User: Here are a target and a starting design.

Target, a bacterial STAS/SEC14 domain-containing protein: MPYRIEYIENEGGLIVSWTGKIAADEVIQSYRDRFAPLERLKKLRYIITDYTEMEVFELKPEDIKIIAAISNHAAKNNRDLFAVAIMPKDFAFGLARMFQSYADDDTTGWHTLVTRTRKEAEEWLYGALSPDLKFRNP

Starting design, an 80-residue minibinder: MLTRKELAELFVSELIKVYNEQGRAGAVEYIDQTLDALAERGIMSAEDKEEIAERLNDPEDKNGFSFALYRVFRFLKRRN

The predicted pose of the binder on its target:
Amino acid sequence: MPYRIEYIENEGGLIVSWTGKIAADEVIQSYRDRFAPLERLKKLRYIITDYTEMEVFELKPEDIKIIAAISNHAAKNNRDLFAVAIMPKDFAFGLARMFQSYADDDTTGWHTLVTRTRKEAEEWLYGALSPDLKFRNP
Amino acid sequence: MLTRKELAELFVSELIKVYNEQGRAGAVEYIDQTLDALAERGIMSAEDKEEIAERLNDPEDKNGFSFALYRVFRFLKRRN
Repeated sequence: MPYRIEYIENEGGLIVSWTGKIAADEVIQSYRDRFAPLERLKKLRYIITDYTEMEVFELKPEDIKIIAAISNHAAKNNRDLFAVAIMPKDFAFGLARMFQSYADDDTTGWHTLVTRTRKEAEEWLYGALSPDLKFRNP
Repeated sequence: MLTRKELAELFVSELIKVYNEQGRAGAVEYIDQTLDALAERGIMSAEDKEEIAERLNDPEDKNGFSFALYRVFRFLKRRN
């Protein structure tokens, strides 16, 4: 499986890490997996989605609409989530910025950011949530 | 008949396909062709085309690709 989900329970954090070629159905499934446990979803404060080791990005606009629908449904159980994507490569960064402009289809109300580095993502979360975040289990 | 939103979505779909098949160089050529087409149809001024193309084709501008992609998308979508 080209992604790994790590739950950092004491921080209400999720880190989703990608490697290799990424098919649309795998990205869609990762959104179902990250939100499936309802009690976890209710406790989440942040999600970091790390695409640093991603080689190929095969999402289409129709896939983005499905992802938005999954997220909108999840938002009914958590209205105050901080979601940041790490996109070091210029092409992926540009695509992610364009997907943010699909705001008409995304009604979660979540706080979102696209960054190029893990450090930038963590700094944003420090400012938004807490400087005590460790982004790892003890 | 495609709406402006549908044209923008088609551009993104084709760009992703070109990138996966031909790499970054192919994607740059596709964006350049799109800039030419937009300028020929009067949707984009020659000044805007030149600004975007200059940043897109500058190997030292690490934000040039994302700038060009965003600008072309905005011209296609007419949202602000």

How does the binder sit?

Advisor: Mainly on its first and fourth helices. Binder Val12, Leu15, Ile16, Tyr19, Phe65, Leu69 and Phe73 cover a greasy patch formed by target Phe91, Leu95, Met98, Phe99 and Tyr102. Around it, binder Glu9 and Arg24 form salt bridges with target Lys65 and Asp90, respectively. However plausible they seem, all structures and binding effects here are computed, not measured.

User: Would changing lysine 77 to histidine make the binder better?

Advisor: Probably not; predicted binding looks unchanged. Binder Lys77, on helix 4, only grazes target Tyr102 and Asp104, so there seems little to lose. The histidine variant has no reliable pose, leaving its contacts unknown. The starting design remains the current lead.

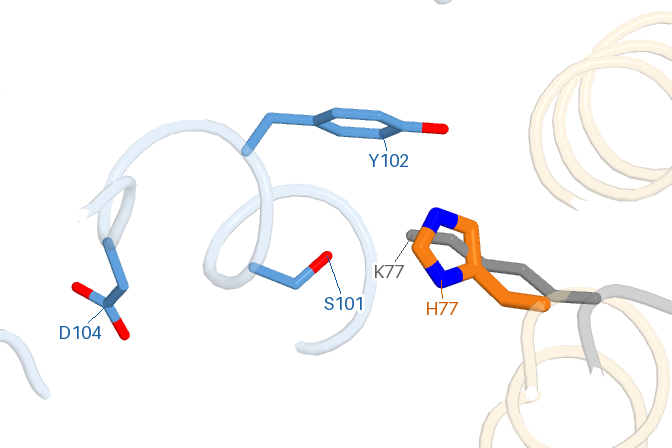
Lysine 77 to histidine near target Ser101, Tyr102 and Asp104, with the old side chain gray, the new one orange and target residues blue. Only one of the repeated predictions is pictured each time, with dashes for its possible hydrogen bonds; some don't hold up in repeat predictions, and the text doesn't count them.

User: Give me a call on lysine 5 to methionine: keep, cut or indifferent?

Advisor: Indifferent; predicted binding is flat. On helix 1, the lysine brushes target Asp104 and Asp105, while methionine rests against target Tyr102. Binder Asn20 meanwhile loses its hydrogen bond to the backbone of target Phe57, perhaps offsetting the gain. Lys5 stays.

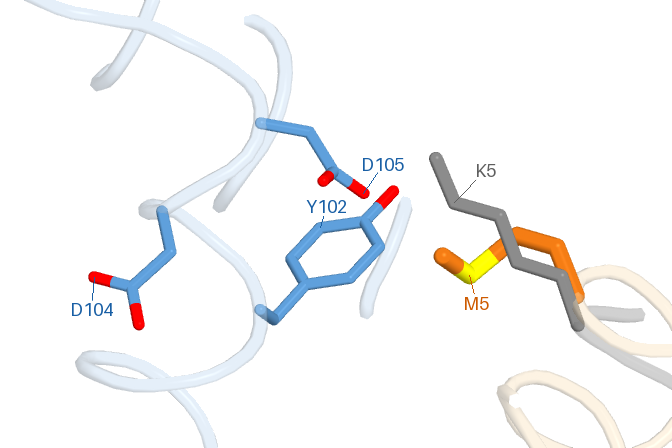
Lysine 5 to methionine near target Tyr102, Asp104 and Asp105.

User: Is tyrosine 19 to phenylalanine, with serine 66 to methionine, bad news for binding?

Advisor: Yes, predicted binding suffers, so neither is kept. Binder Tyr19 lies against target Phe91, while binder Ser66 touches target Phe93 and hydrogen-bonds through its backbone to target Asp90. The variant cannot be placed confidently. Methionine may crowd a tight spot, or the tyrosine hydroxyl may matter; this trial cannot separate them.

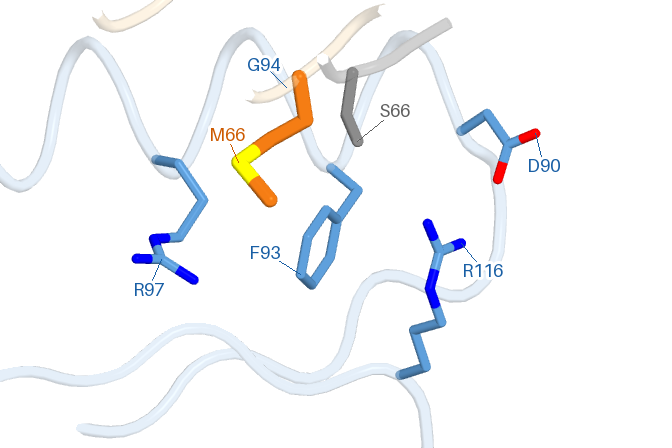
Serine 66 to methionine near target Asp90, Phe93 and Arg116.

User: If glutamate 9 to aspartate and leucine 35 to methionine were adopted, would they be worth keeping?

Advisor: Yes, modelled binding improves, and this becomes the current lead. The shorter Asp9 retains the contact with target Pro61 and the salt bridge to target Lys65, and now touches and hydrogen-bonds to target Tyr102. Position 35, on helix 2, has no lasting target contact either way. Elsewhere, binder Ser66 gains hydrogen bonds to target Asp90 and Arg116, binder Lys62 loses its bond to that arginine, and binder Leu69 shifts from target Leu95 to Phe91. Aspartate offers the more visible explanation, but is not tested alone.

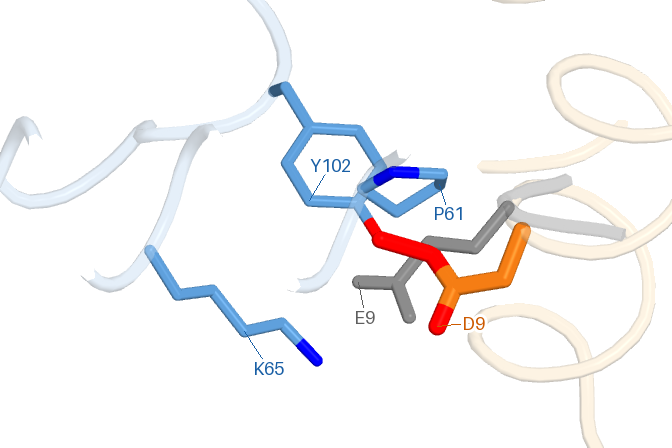
Glutamate 9 to aspartate near target Pro61, Lys65 and Tyr102.

User: Evaluate alanine 27 to serine plus phenylalanine 65 to tyrosine against the current lead.

Advisor: The pair probably outperforms it by a wide margin, and both carry forward. Position 27 makes no steady target contact before or after. Binder Tyr65 lies against target Asp90 and Phe91 as phenylalanine does, though binder residues 65 and 66 lose their hydrogen bonds to that aspartate. Further along helix 4, Leu69 leaves target Met98, Tyr70 meets it, and Lys77 hydrogen-bonds to target Ser101. The helix may be seated better, but neither substitution can take sole credit.

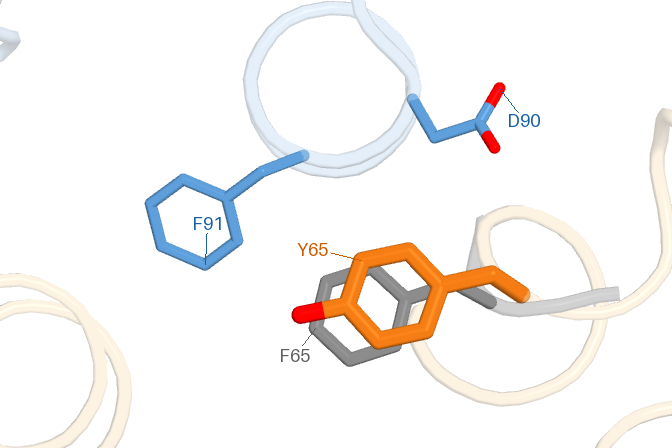
Phenylalanine 65 to tyrosine near target Asp90 and Phe91.

User: Would serine 13 to asparagine make the binder better?

Advisor: Probably, yes, and it joins the current lead. Serine, on helix 1, scarcely reaches target Pro61, whereas asparagine sits against it. The larger side chain likely fills a small gap while staying polar enough for the interface rim.

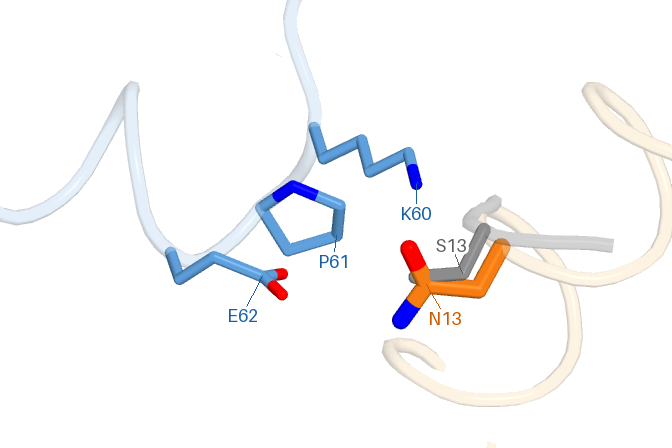
Serine 13 to asparagine near target Lys60, Pro61 and Glu62.

User: Your call on leucine 69 to lysine: keep, cut or indifferent?

Advisor: Cut; predicted binding worsens sharply. Binder Leu69 sits against target Gly94, amid the hydrophobic patch. The lysine variant has no dependable pose, but a likely cause is the cost of burying a charge without a partner.

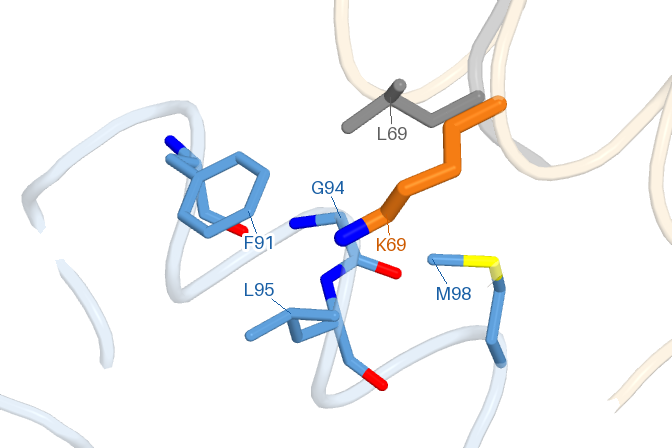
Leucine 69 to lysine, overlaid on the earlier design's pose, near target Phe91, Gly94, Leu95 and Met98.

User: Is aspartate 9 to asparagine, with asparagine 13 to glutamine, bad news?

Advisor: Yes, predicted binding suffers badly, and both are dropped. Binder Asn9 still touches target Pro61 and hydrogen-bonds to target Tyr102, but loses its packing on that ring and the salt bridge with target Lys65. Binder Gln13 stays against the proline and adds a hydrogen bond to target Glu62. The missing charge is the natural suspect, though glutamine could contribute.

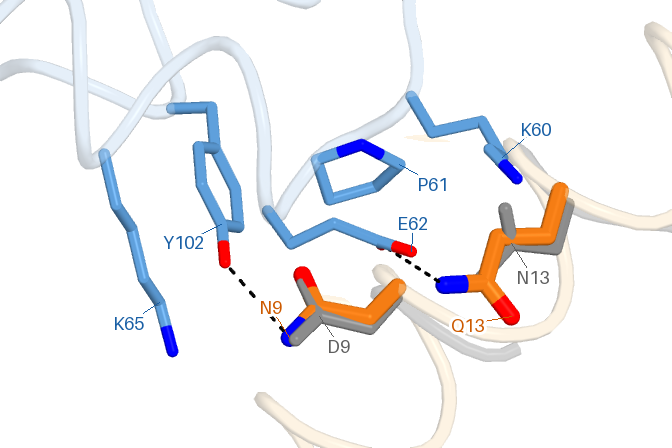
Aspartate 9 to asparagine and asparagine 13 to glutamine near target Pro61, Glu62, Lys65 and Tyr102.

User: If leucine 10 to alanine were adopted, would it be worth keeping?

Advisor: Not especially; computed binding barely changes. Although on helix 1, neither side chain steadily touches the target, which probably explains the tolerance. Leu10 stays.

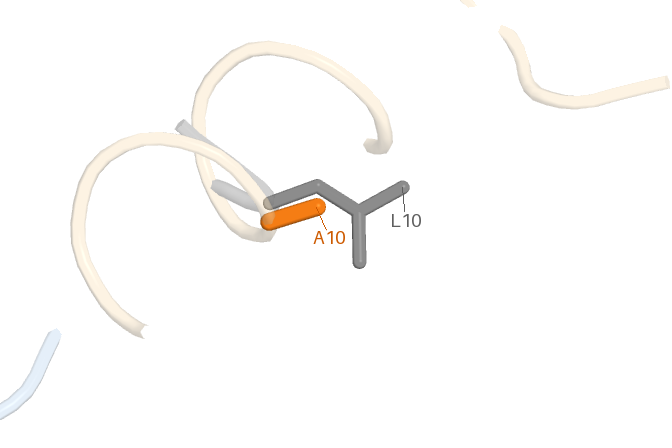
Leucine 10 to alanine, with no target residue close enough to draw.

User: How does glutamate 14 to glutamine compare with the current lead?

Advisor: It probably matches it and is not adopted. Neither residue at this helix 1 position engages the target, so removing the charge breaks no salt bridge across the interface.

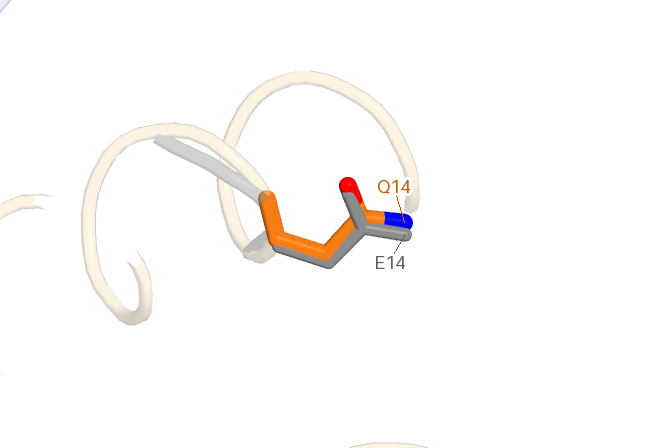
Glutamate 14 to glutamine, with no target residue in drawing range.

User: Would leucine 76 to isoleucine make the binder better?

Advisor: Probably, yes, and it enters the current lead. Neither side chain on helix 4 holds a target contact, and binder Leu69 even loses touch with target Gly94. The contacts do not explain this gain.

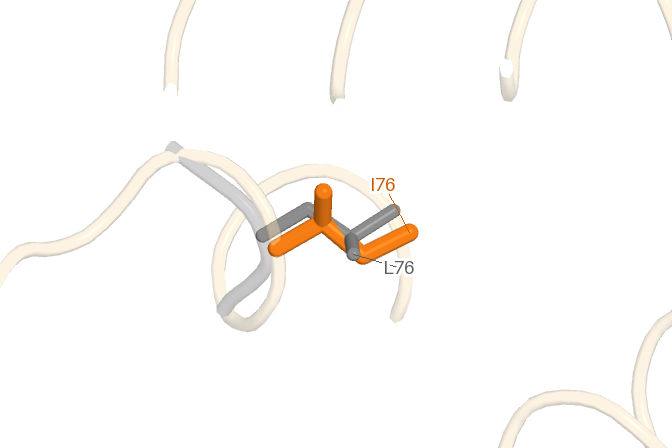
Leucine 76 to isoleucine, with no target residue near enough to show.

User: Keep, cut or indifferent on valine 12 to tyrosine with tyrosine 70 to aspartate?

Advisor: Cut; predicted binding falls steeply. Binder Val12 touches target Pro61, while Tyr12 spreads across target Leu59, Lys60, Pro61, Ile64, Met98 and Tyr102 and hydrogen-bonds to the Leu59 backbone. Binder Tyr70 covers target Arg97 and Met98; Asp70 forms a salt bridge with the arginine but leaves the methionine.

Meanwhile, binder Asp9 loses its salt bridge, binder Lys77 loses its hydrogen bond to target Ser101, and binder Leu69 slips from target Phe91 to Gly94. The bulky ring at 12 may pry the interface out of position despite its added contacts, though the paired change leaves that uncertain.

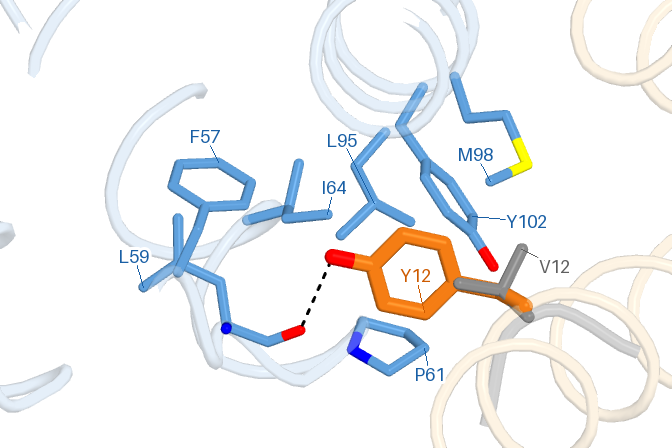
Valine 12 to tyrosine near target Leu59, Pro61, Ile64, Met98 and Tyr102.

User: Is serine 66 to alanine, with lysine 77 to tryptophan, bad news?

Advisor: No, good news: predicted binding rises, and both join the current lead. Binder Ala66 stays against target Phe93 but gives up serine's hydrogen bond to target Arg116. Binder Trp77 exchanges lysine's hydrogen bonds to target Ser101 and salt bridge with target Asp104 for packing against target Ser101 and Tyr102. Binder Arg74 now hydrogen-bonds to that serine. A broad ring may be worth more than exposed polar links, although alanine could share the credit.

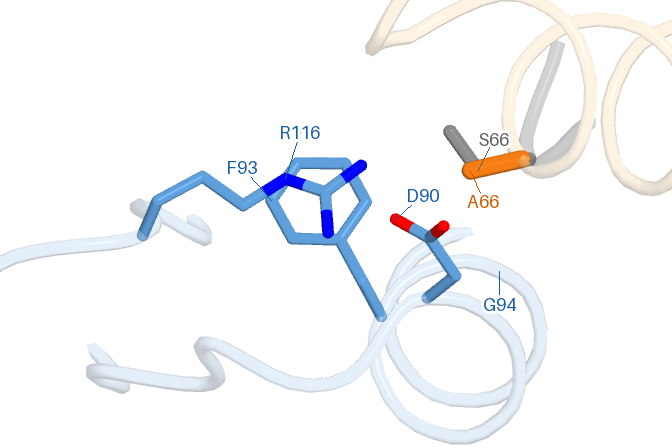
Serine 66 to alanine near target Asp90, Phe93, Gly94 and Arg116.

User: If leucine 69 to methionine and tyrosine 70 to aspartate were adopted, would they be worth keeping?

Advisor: Not especially; modelled binding hardly moves, so the current lead stands. Binder Leu69 touches target Phe91, and flexible Met69 also reaches target Gly94, Leu95 and Met98. Asp70 again trades target Met98 for a salt bridge with target Arg97, which also has the like charge of binder Arg74 nearby. Binder Val12 gains contact with that methionine as Leu15 loses it. Gains and losses may cancel. Since Asp70 is tolerated here, suspicion for the earlier drop leans toward Tyr12.

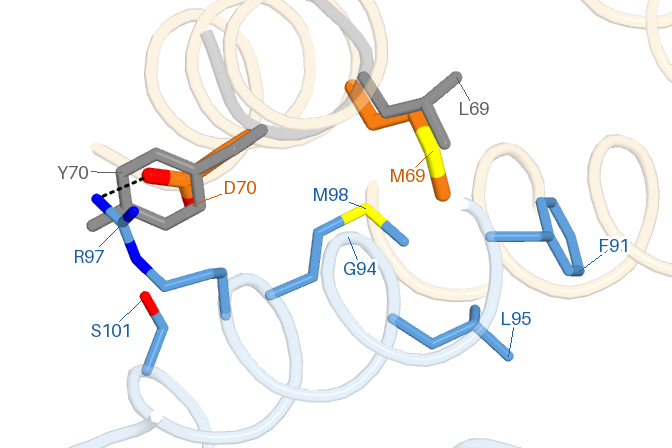
Leucine 69 to methionine and tyrosine 70 to aspartate near target Phe91, Gly94, Leu95, Arg97 and Met98.

User: Evaluate alanine 8 to isoleucine plus tyrosine 19 to phenylalanine.

Advisor: The pair probably underperforms the current lead by a long way and is discarded. On helix 1, Ala8 grazes target Tyr102 and Tyr19 rests on target Phe91; no trustworthy pose emerges for the variant. Both trials with Phe19 fare poorly, hinting that the hydroxyl matters, but it is never tested alone, and isoleucine may simply be too bulky.

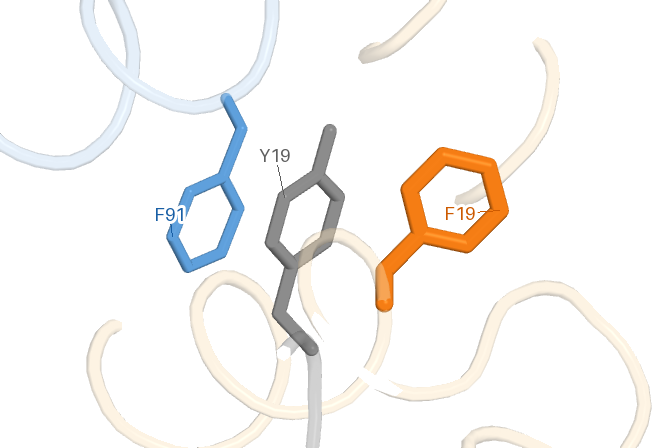
Tyrosine 19 to phenylalanine, overlaid on the earlier design's pose, near target Phe91.

User: Would tyrosine 70 to methionine make the binder better?

Advisor: Probably not; predicted binding looks worse, so Tyr70 stays. Methionine touches the same target residues, Arg97 and Met98, and binder Leu69 gains contact with the latter. However, binder Asp9 leaves target Pro61 and binder Arg74 loses its hydrogen bond to target Ser101. Methionine may be a poorer partner for the arginine, offering neither tyrosine's ring nor aspartate's charge.

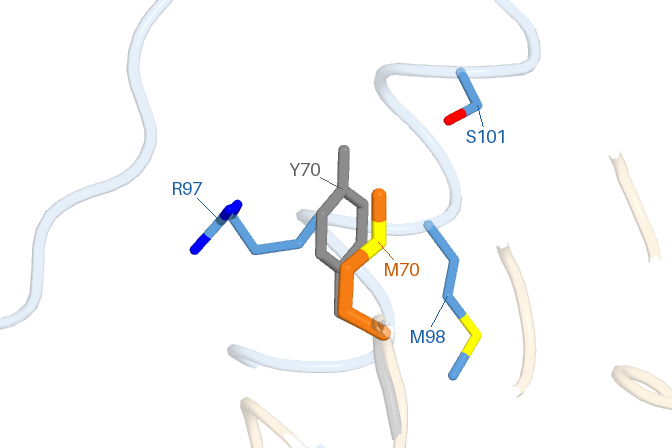
Tyrosine 70 to methionine near target Arg97, Met98 and Ser101.

User: Give me a call on arginine 24 to threonine.

Advisor: Indifferent; predicted binding is flat, and Arg24 stays. Threonine, on helix 2, loses the salt bridge with target Asp90 and makes no steady replacement. That bridge seems dispensable, perhaps because water competes for it.

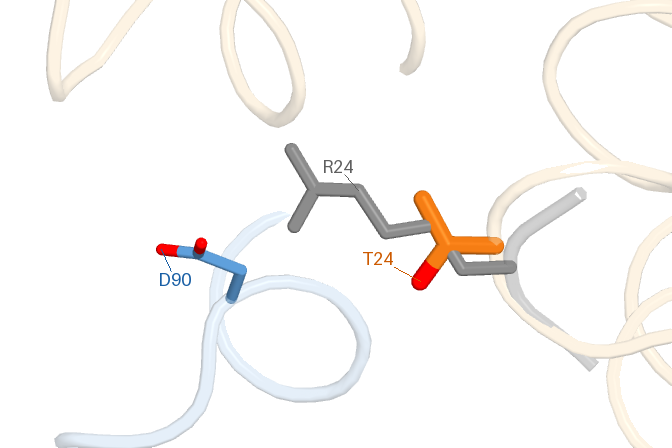
Arginine 24 to threonine near target Asp90.

User: Is tyrosine 65 to isoleucine, with tryptophan 77 to leucine, bad news?

Advisor: Yes, predicted binding suffers heavily, and neither is kept. Binder Ile65 still touches target Phe91, but exchanges packing against target Asp90 for a backbone hydrogen bond. Binder Leu77 loses tryptophan's hold on target Ser101 and Tyr102. Despite some new contacts elsewhere, binder Leu15, Ile16 and Tyr70 lose target Met98, Phe91 and Arg97, respectively. Removing both rings probably unsettles the interface, with each one's share unknown.

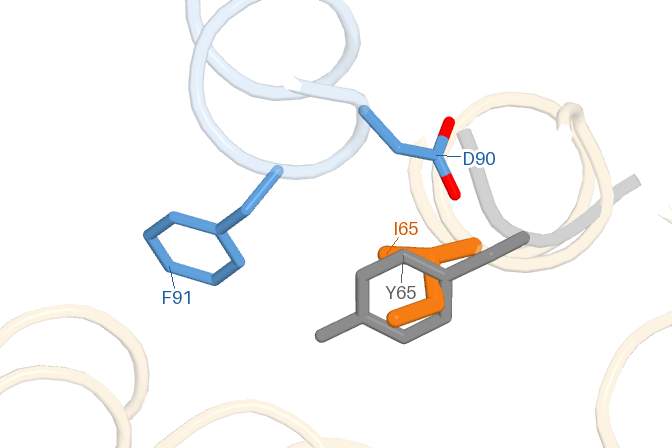
Tyrosine 65 to isoleucine near target Asp90 and Phe91.

User: Which design comes out best?

Advisor: The current lead, which carries Asp9, Asn13, Ser27, Met35, Tyr65, Ala66, Ile76 and Trp77. It has a confidently modelled interface and is predicted to bind far better than the start.

Final design: MLTRKELADLFVNELIKVYNEQGRAGSVEYIDQTMDALAERGIMSAEDKEEIAERLNDPEDKNGYAFALYRVFRFIWRRN

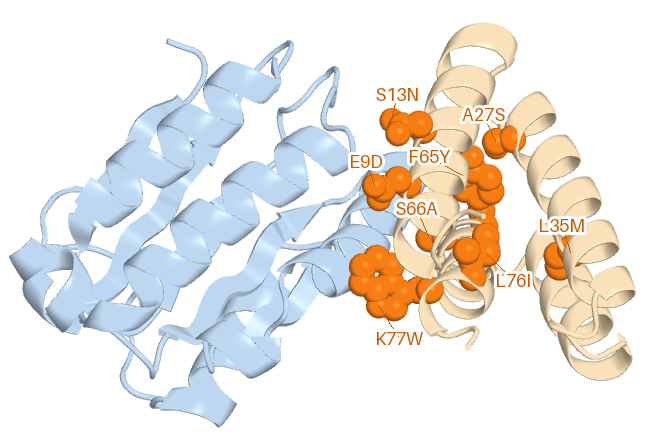
The whole final complex, with the target pale blue, the binder pale orange and side chains that differ from the start as orange spheres.

User: So what does this target want from a binder?

Advisor: The predictions favor hydrophobic cover over target Phe91, Leu95 and Met98, supplied by binder Phe11, Leu15, Ile16, Tyr19, Leu69 and Phe73. They also favor rings along helix 4: Tyr65 against target Asp90 and Phe91, Tyr70 against target Arg97 and Met98, and Trp77 against target Ser101 and Tyr102. At the edge, they prefer a short acid at binder position 9, linking target Lys65 and Tyr102, and asparagine at 13 against target Pro61. Compact side chains look safest at binder positions 8, 12 and 66, and isoleucine helps at 76 for reasons the contacts do not reveal.

They argue most directly against lysine at 69 and methionine at 70. With less certainty, because those substitutions come in pairs, they discourage neutralizing Asp9, putting a large ring at 12, removing the Tyr19 hydroxyl, or giving up the rings at 65 and 77 together.